Client: The target is the iron-sulfur subunit of ubiquinol-cytochrome c reductase from Betaproteobacteria, or possibly one domain of it.

Target sequence: MAAVRVKRRGLLLGASAGAAATAIGLTNWWQTGQADGVPRGSPVAVDLQDLPTGKLLTLNWQDKPVWVLRRSPTELAALAGHEALLTDADSQHSVQPPACRNRHRSLKPDIFVAVGLCTHLGCTPQLRGADGFTCPCHASHYDLAGRVFRVGPAPANLVIPAYHFASDNRLMIGTSA

Starting minibinder, 67 residues: QEYELEGIRYGDFIFFIVRRPGRKPEIYMFSREDILSPEELEIEDDEELVEIAIDNFVERYPEKLQQ

A model of the two together, with the target as the first chain:
Amino acid sequence: MAAVRVKRRGLLLGASAGAAATAIGLTNWWQTGQADGVPRGSPVAVDLQDLPTGKLLTLNWQDKPVWVLRRSPTELAALAGHEALLTDADSQHSVQPPACRNRHRSLKPDIFVAVGLCTHLGCTPQLRGADGFTCPCHASHYDLAGRVFRVGPAPANLVIPAYHFASDNRLMIGTSA
Amino acid sequence: QEYELEGIRYGDFIFFIVRRPGRKPEIYMFSREDILSPEELEIEDDEELVEIAIDNFVERYPEKLQQ
């Protein structure tokens, strides 16, 4: 879905500047002691054979919700074009395995894996179809790669845990290959 | 005080970027249903839809243009 942009200029007469809202970044309180912050632990196997496009699979791993989502080609194409709206479009200040520091934030473009906890205070964001994930607590919003928009208080992209593919349809969450 | 206001449609959302000299841009997100009337939601031309959304944002939230 291509972004449509319209610009307008205005002049404010006599208005006082209001207080600027400063976003205070909060570190993810559940982060492990690993040097890169990427969550690791006892692996959980996920069978991808029955995961249709657009369905969000939620599993419990280390007492946290972890998501697996198969993204369509249209959804993947839509991950480009809105970078100006994102807080950390290149994932330079967010937690993910190095191989996931890319536009799709994934090892394979179609399979998205993330810890389903808002990076503000740990509420669970809700999938909004192709439009991304919206946190109900303070209205932070993330695209389908878990990249946070510059709205609401969340300071960073959704955390991506260590994972790897044991085969084309077998995903192992918790360990890299 | 000069400002620029950009409206951007992203799916069911419209983002408004308010830019002022010497300040970081401020971004506001609205669902289309929150900023457009039911009749306006039926507009198929995205540029026209976004222009109307900008008009509604300016009318309803002038304080956000003053910040």
């Amino acid at each position: 879905m291509a972004a449509v942009r319209v610009k307008r200029r205005g002049l404010l007469l006599g208005a006082s500047a209001g207080a600027a809202a400063t976003a205070i970044g909060l570190t993810n309180w559940w982060q492990t002691g690993q040097a890169d912050g990427v969550p690791r632990g006892s692996p959980v196997a996920v069978d991808l054979q029955d995961l249709p496009t657009g369905k969000l699979l939620t599993l419990n791993w280390q007492d946290k919700p972890v998501w697996v989502l198969r993204r369509s080609p249209t959804e993947l194409a839509a991950l480009a074009g809105h970078e100006a709206l994102l807080t950390d479009a290149d994932s330079q200040h967010s937690v993910q395995p190095p191989a996931c520091r890319n536009r799709h934030r994934s090892l394979k473009p179609d399979i998205f894996v993330a810890v389903g906890l808002c990076t503000h205070l740990g509420c669970t964001p809700q999938l909004r179809g192709a439009d991304g994930f919206t946190c109900p607590c303070h209205a932070s919003h993330y695209d389908l790669a878990g990249r946070v928009f510059r709205v609401g208080p969340a300071p960073a992209n959704l955390v991506i845990p260590a994972y790897h593919f044991a085969s084309d349809n077998r995903l192992m969450i918790g360990t890299s290959a | 005080q000069e400002y620029e206001l950009e409206g951007i449609r992203y799916g069911d959302f419209i983002f408004f970027i308010v830019r002022r000299p010497g300040r970081k841009p401020e971004i506001y997100m609205f669902s289309r249903e929150d900023i457009l009337s039911p009749e306006e939601l039926e507009i198929e031309d995205d540029e026209e839809l976004v222009e109307i959304a900008i008009d509604n944002f300016v009318e309803r939230y002038p304080e956000k243009l003053q910040q």

Where is the site?

Consultant: The binder's first strand pairs with the target's N-terminal strand, from Val4 to Gly10. Its sheet also covers a patch that includes target Leu85, His141, Phe149 and Val151, with Asp131 at the edge. All structures and outcomes here are computed rather than measured, and reflect how a prediction rates each variant's interface. Each step makes replacements in the best binder so far, called the reference.

Client: Is binding preserved in the p.Phe15Leu/p.Ile27Val variant?

Consultant: No, predicted binding is greatly reduced. In the reference, binder Phe15 rests on target Leu85, Phe149 and Val151, and binder Ile27 on Leu85, Arg150 and Val151. The variant cannot be placed reliably. Smaller side chains may underfill this largely hydrophobic patch, but neither replacement can be blamed alone.

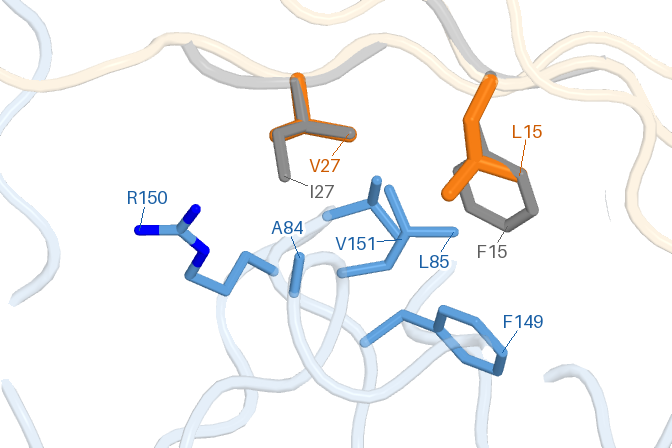
p.Phe15Leu/p.Ile27Val laid onto the reference pose, with old side chains gray, new ones orange, and target residues including Leu85, Phe149 and Val151 blue. These views use one predicted model apiece and draw its polar contacts as dashes; some don't hold up in repeat predictions, and the text doesn't count them.

Client: Characterise the effect of p.Arg23Lys on binding.

Consultant: Neutral: predicted binding is about the same. Binder Arg23, in a loop, lies against target Ala17. Lysine keeps the charge but finds no lasting partner, so that contact seems dispensable. The reference stays, as with any tie.

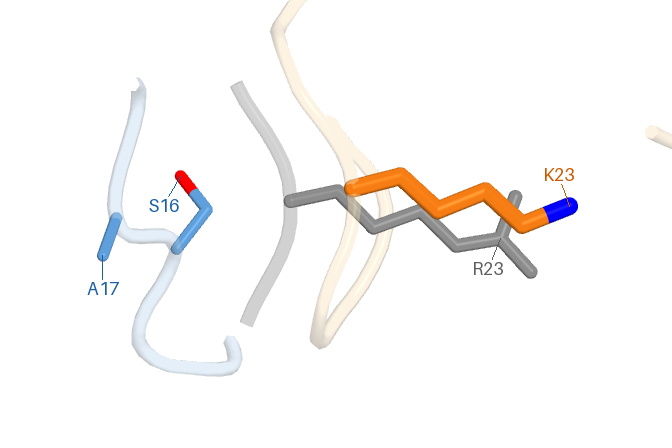
p.Arg23Lys beside target Ser16 and Ala17.

Client: Is p.Tyr3Glu a stronger or weaker binder than the reference?

Consultant: Neither, it is predicted to be about on par. This first-strand position keeps its backbone hydrogen bond to target Gly10 and its contact with Leu12, but stops packing against Gly10. Binder Gln1 and Gln66 also let go of target Leu12, suggesting that this end of the interface is forgiving.

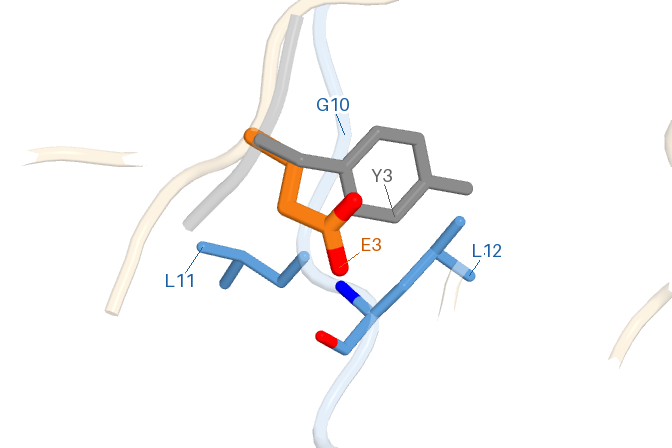
p.Tyr3Glu with target Gly10, Leu11 and Leu12.

Client: p.Glu26Pro: keep or toss?

Consultant: Keep; predicted binding improves, and this becomes the reference. Neither residue at this loop position holds a target contact, and binder Lys24 now approaches the similarly charged target Arg150, so the contacts don't explain the gain. Proline might stiffen the loop leading into the third strand.

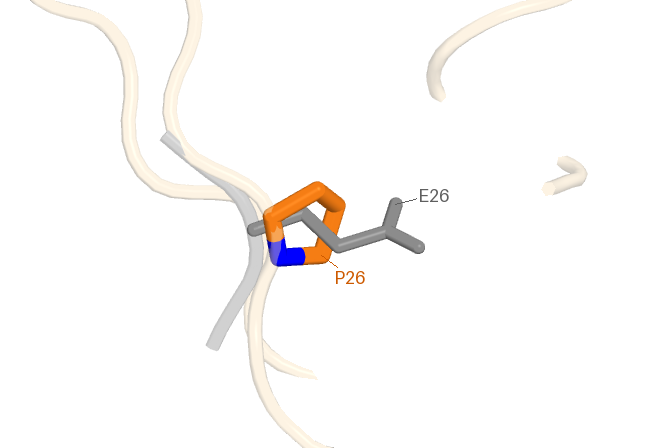
p.Glu26Pro, with no target residue near enough to be drawn.

Client: Is the effect of p.Glu6Leu/p.Ile54Met on affinity positive, negative or null?

Consultant: Negative, in the prediction. On the first strand, binder Glu6 forms a salt bridge with target Arg5, whereas leucine retains only the contact with target Lys7. In the first helix, methionine meets target Val6 and Arg8 as isoleucine does. Elsewhere, binder Glu51 gains a backbone hydrogen bond to target Arg8, while binder Pro25 loses one to target Arg150. The missing salt bridge is a plausible cause, though the replacements aren't separated.

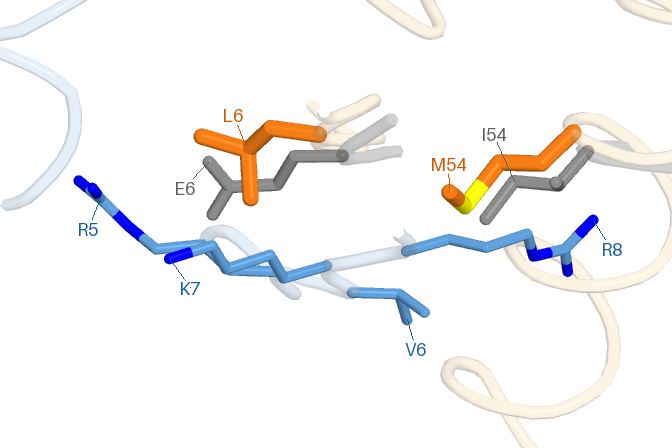
p.Glu6Leu/p.Ile54Met along target Arg5, Val6, Lys7 and Arg8.

Client: Would p.Leu5Phe be expected to raise or lower binding?

Consultant: Lower it, most likely. This first-strand residue keeps its backbone pairing with target Arg8, and the ring adds packing there. Binder Glu51 gains a salt bridge to the same arginine, but binder Pro25 loses its hydrogen bond to target Arg150. The local contacts don't explain the decline; perhaps the bulkier ring shifts how the binder sits.

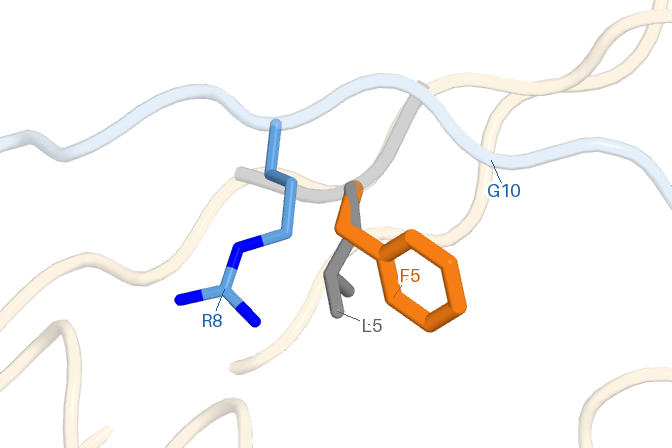
p.Leu5Phe near target Arg8 and Gly10.

Client: Is binding preserved with p.Glu47Asp/p.Asp55Glu?

Consultant: Yes, it is predicted to be essentially preserved. Both sit in the binder's first helix. Glu47 only grazes target Val4 and Val6, and aspartate grazes Val4 alone. Lengthening binder Asp55 breaks its salt bridge with target Arg8, apparently at little cost.

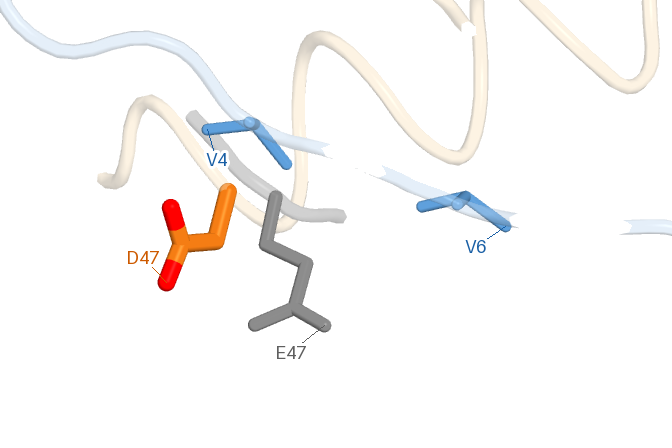
p.Glu47Asp with target Val4 and Val6.

Client: How would you characterise p.Gly7Met?

Consultant: Neutral: modelled binding is effectively unaltered. Either residue pairs with target Val6 through the backbone. Binder Ile8 picks up target His82, and binder Tyr10 reaches Ala78 and Asp143, while binder Asp46 and Glu51 leave target Val4 and Val6. These gains and losses may cancel.

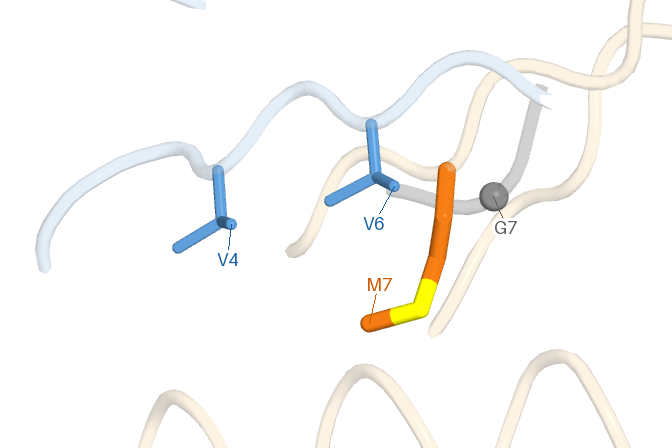
p.Gly7Met opposite target Val4 and Val6.

Client: Is p.Asp55Gln stronger or weaker than the reference?

Consultant: Neither, with computed binding about level. The salt bridge to target Arg8 gives way to a glancing contact from neutral glutamine. That again suggests a minor role for this charge pair, as is common on protein surfaces.

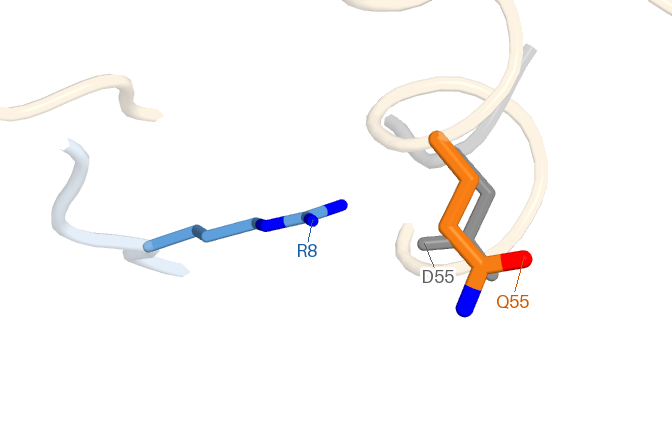
p.Asp55Gln beside target Arg8.

Client: p.Phe15Tyr/p.Glu51Trp: keep or toss, binding-wise?

Consultant: Toss; predicted binding worsens sharply. The reference has binder Phe15 on target Leu85, Phe149 and Val151, and helix residue Glu51 against target Val6. The variant yields no trustworthy arrangement, so its contacts are unknown. A hydroxyl in the hydrophobic patch, a bulky tryptophan against the target strand, or both could be responsible.

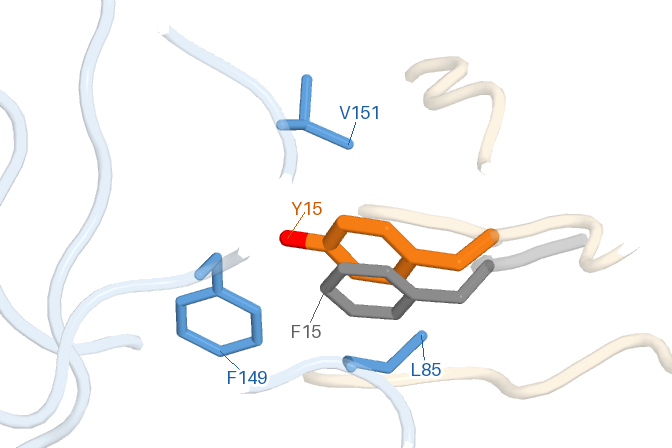
p.Phe15Tyr with target Leu85, Phe149 and Val151.

Client: Is the effect of p.Arg9Val/p.Gly11Phe positive, negative or null?

Consultant: Positive for predicted affinity, so both join Pro26 in the reference. In the loop after the first strand, binder Gly11 merely brushes target Met1 and Asp131, while phenylalanine settles against Ala78, Ala130 and Asp131. Binder Asp12 takes over from Tyr10 in packing against target Asp131. Binder Arg9 pairs with the backbone of target Val4, but Val9 shows no persistent contact here. The ring plausibly buries more surface, and valine generally suits strands, but the credit belongs to the pair.

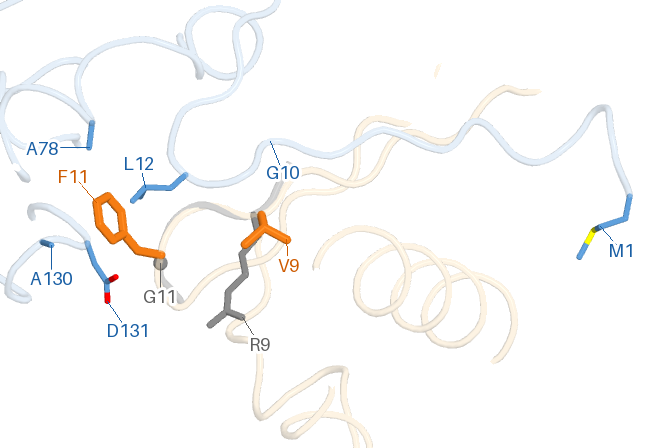
p.Arg9Val/p.Gly11Phe with target residues including Met1, Ala78, Ala130 and Asp131.

Client: Would you expect p.Asp12Ser to raise or lower binding?

Consultant: Raise it, most likely, and it is carried into the reference. Binder Asp12, in that same loop, puts a negative charge next to target Asp131. Serine keeps the backbone hydrogen bond to that aspartate and adds another hydrogen bond to it. Trading repulsion for a small neutral donor probably explains the gain.

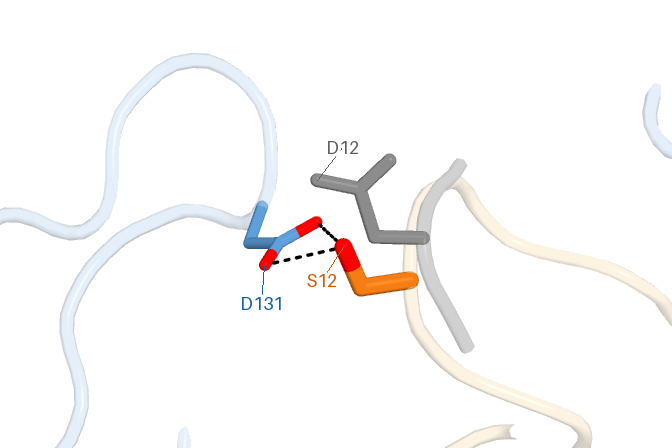
p.Asp12Ser beside target Asp131.

Client: Is binding preserved when p.Arg23Lys is made in this reference?

Consultant: Yes, the prediction is essentially unchanged. Here neither arginine nor lysine stays in touch with the target, so the interface has little to gain or lose.

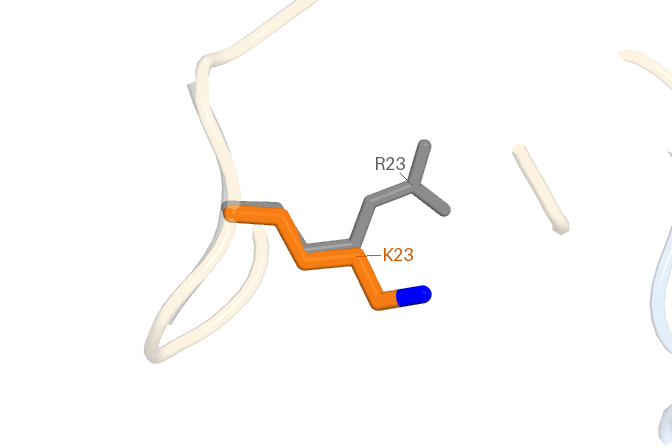
p.Arg23Lys, with no target residue within drawing distance.

Client: Characterise the effect of p.Phe15Val.

Consultant: Unfavourable: predicted binding suffers. From the second strand, valine still reaches target Leu85 but no longer Phe149 or Val151. Binder Met29 gains contact with target Phe149, evidently without making up the difference. This lone replacement suggests that the ring's reach across the patch matters.

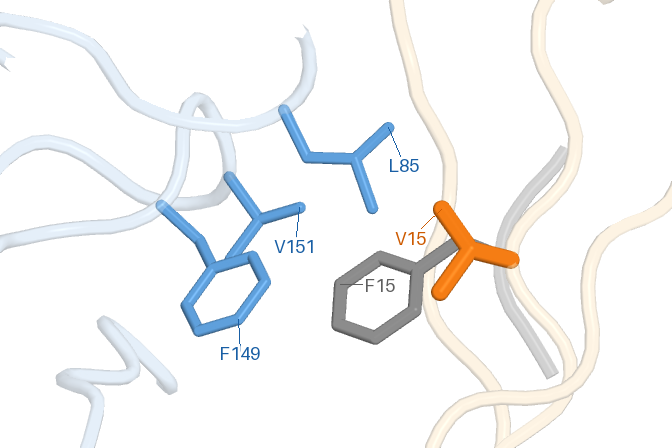
p.Phe15Val with target Leu85, Phe149 and Val151.

Client: Is p.Glu4Tyr a stronger or weaker binder?

Consultant: Neither, it is modelled as comparable to the reference. Binder Glu4, on the first strand, leans on target Lys7, whereas tyrosine has no consistent partner. Binder Arg19 also no longer sits near that lysine's like charge, which might offset the loss.

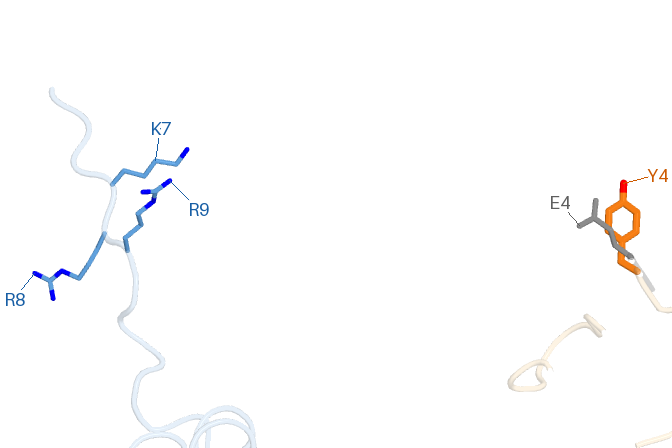
p.Glu4Tyr near target Lys7, Arg8 and Arg9.

Client: p.Glu4Asp/p.Phe15Tyr: keep or toss?

Consultant: Toss; computed binding worsens. Binder Asp4 exchanges the contact with target Lys7 for a salt bridge to target Arg9. Binder Tyr15 retains phenylalanine's packing and adds a hydrogen bond to target His141. Binder Tyr10 gains target Asp131 and His141, while binder Met29 loses His141 and binder Lys24 loses its packing against Arg150. Accommodating the hydroxyl may cost more than the new bond repays. That fits both tyrosine variants, although neither isolates it.

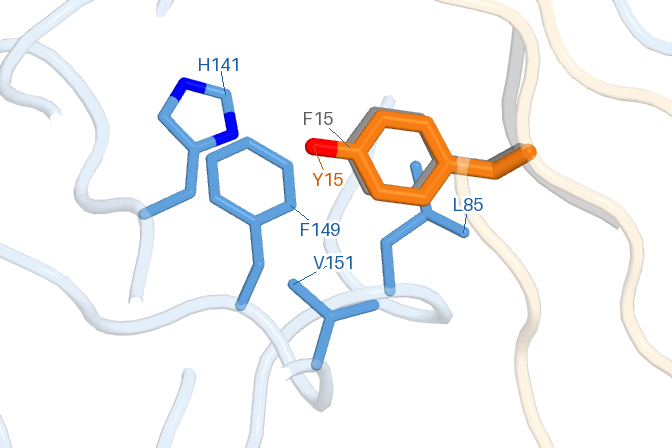
p.Phe15Tyr among target Leu85, His141, Phe149 and Val151.

Client: Which design is best overall?

Consultant: The one carrying p.Arg9Val/p.Gly11Phe/p.Asp12Ser/p.Glu26Pro. It is predicted to bind far better than the start, with a confidently modelled interface in which binder Val9 does pair with target Val4.

Its sequence: QEYELEGIVYFSFIFFIVRRPGRKPPIYMFSREDILSPEELEIEDDEELVEIAIDNFVERYPEKLQQ

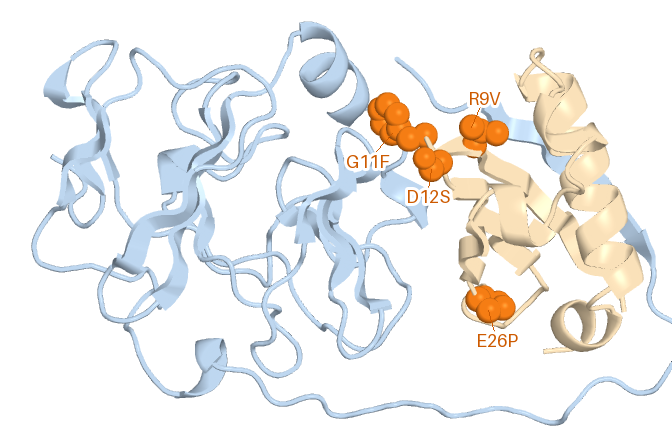
The whole final complex, with the target pale blue, the binder pale orange, and side chains that differ from the start as orange spheres.

Client: So what does this target want from a binder?

Consultant: The predictions favour backbone pairing along the target's N-terminal strand through binder positions 3, 5, 7 and 9, plus a hydrophobic face, including binder Phe15 and Ile27, over target Leu85, Phe149 and Val151. Near target Asp131, they favour a small neutral hydrogen-bond donor at binder position 12, and Phe11 together with Val9. They also favour proline at 26, and probably an acid at 6 facing target Arg5.

They argue against shrinking binder Phe15, placing phenylalanine at 5, or leaving a negative charge at 12. Tyrosine at 15 is suspect too. Binder positions 3, 4, 7, 23, 47 and 55 each accept a replacement with little predicted effect, and an extra salt bridge or hydrogen bond does not guarantee better predicted binding.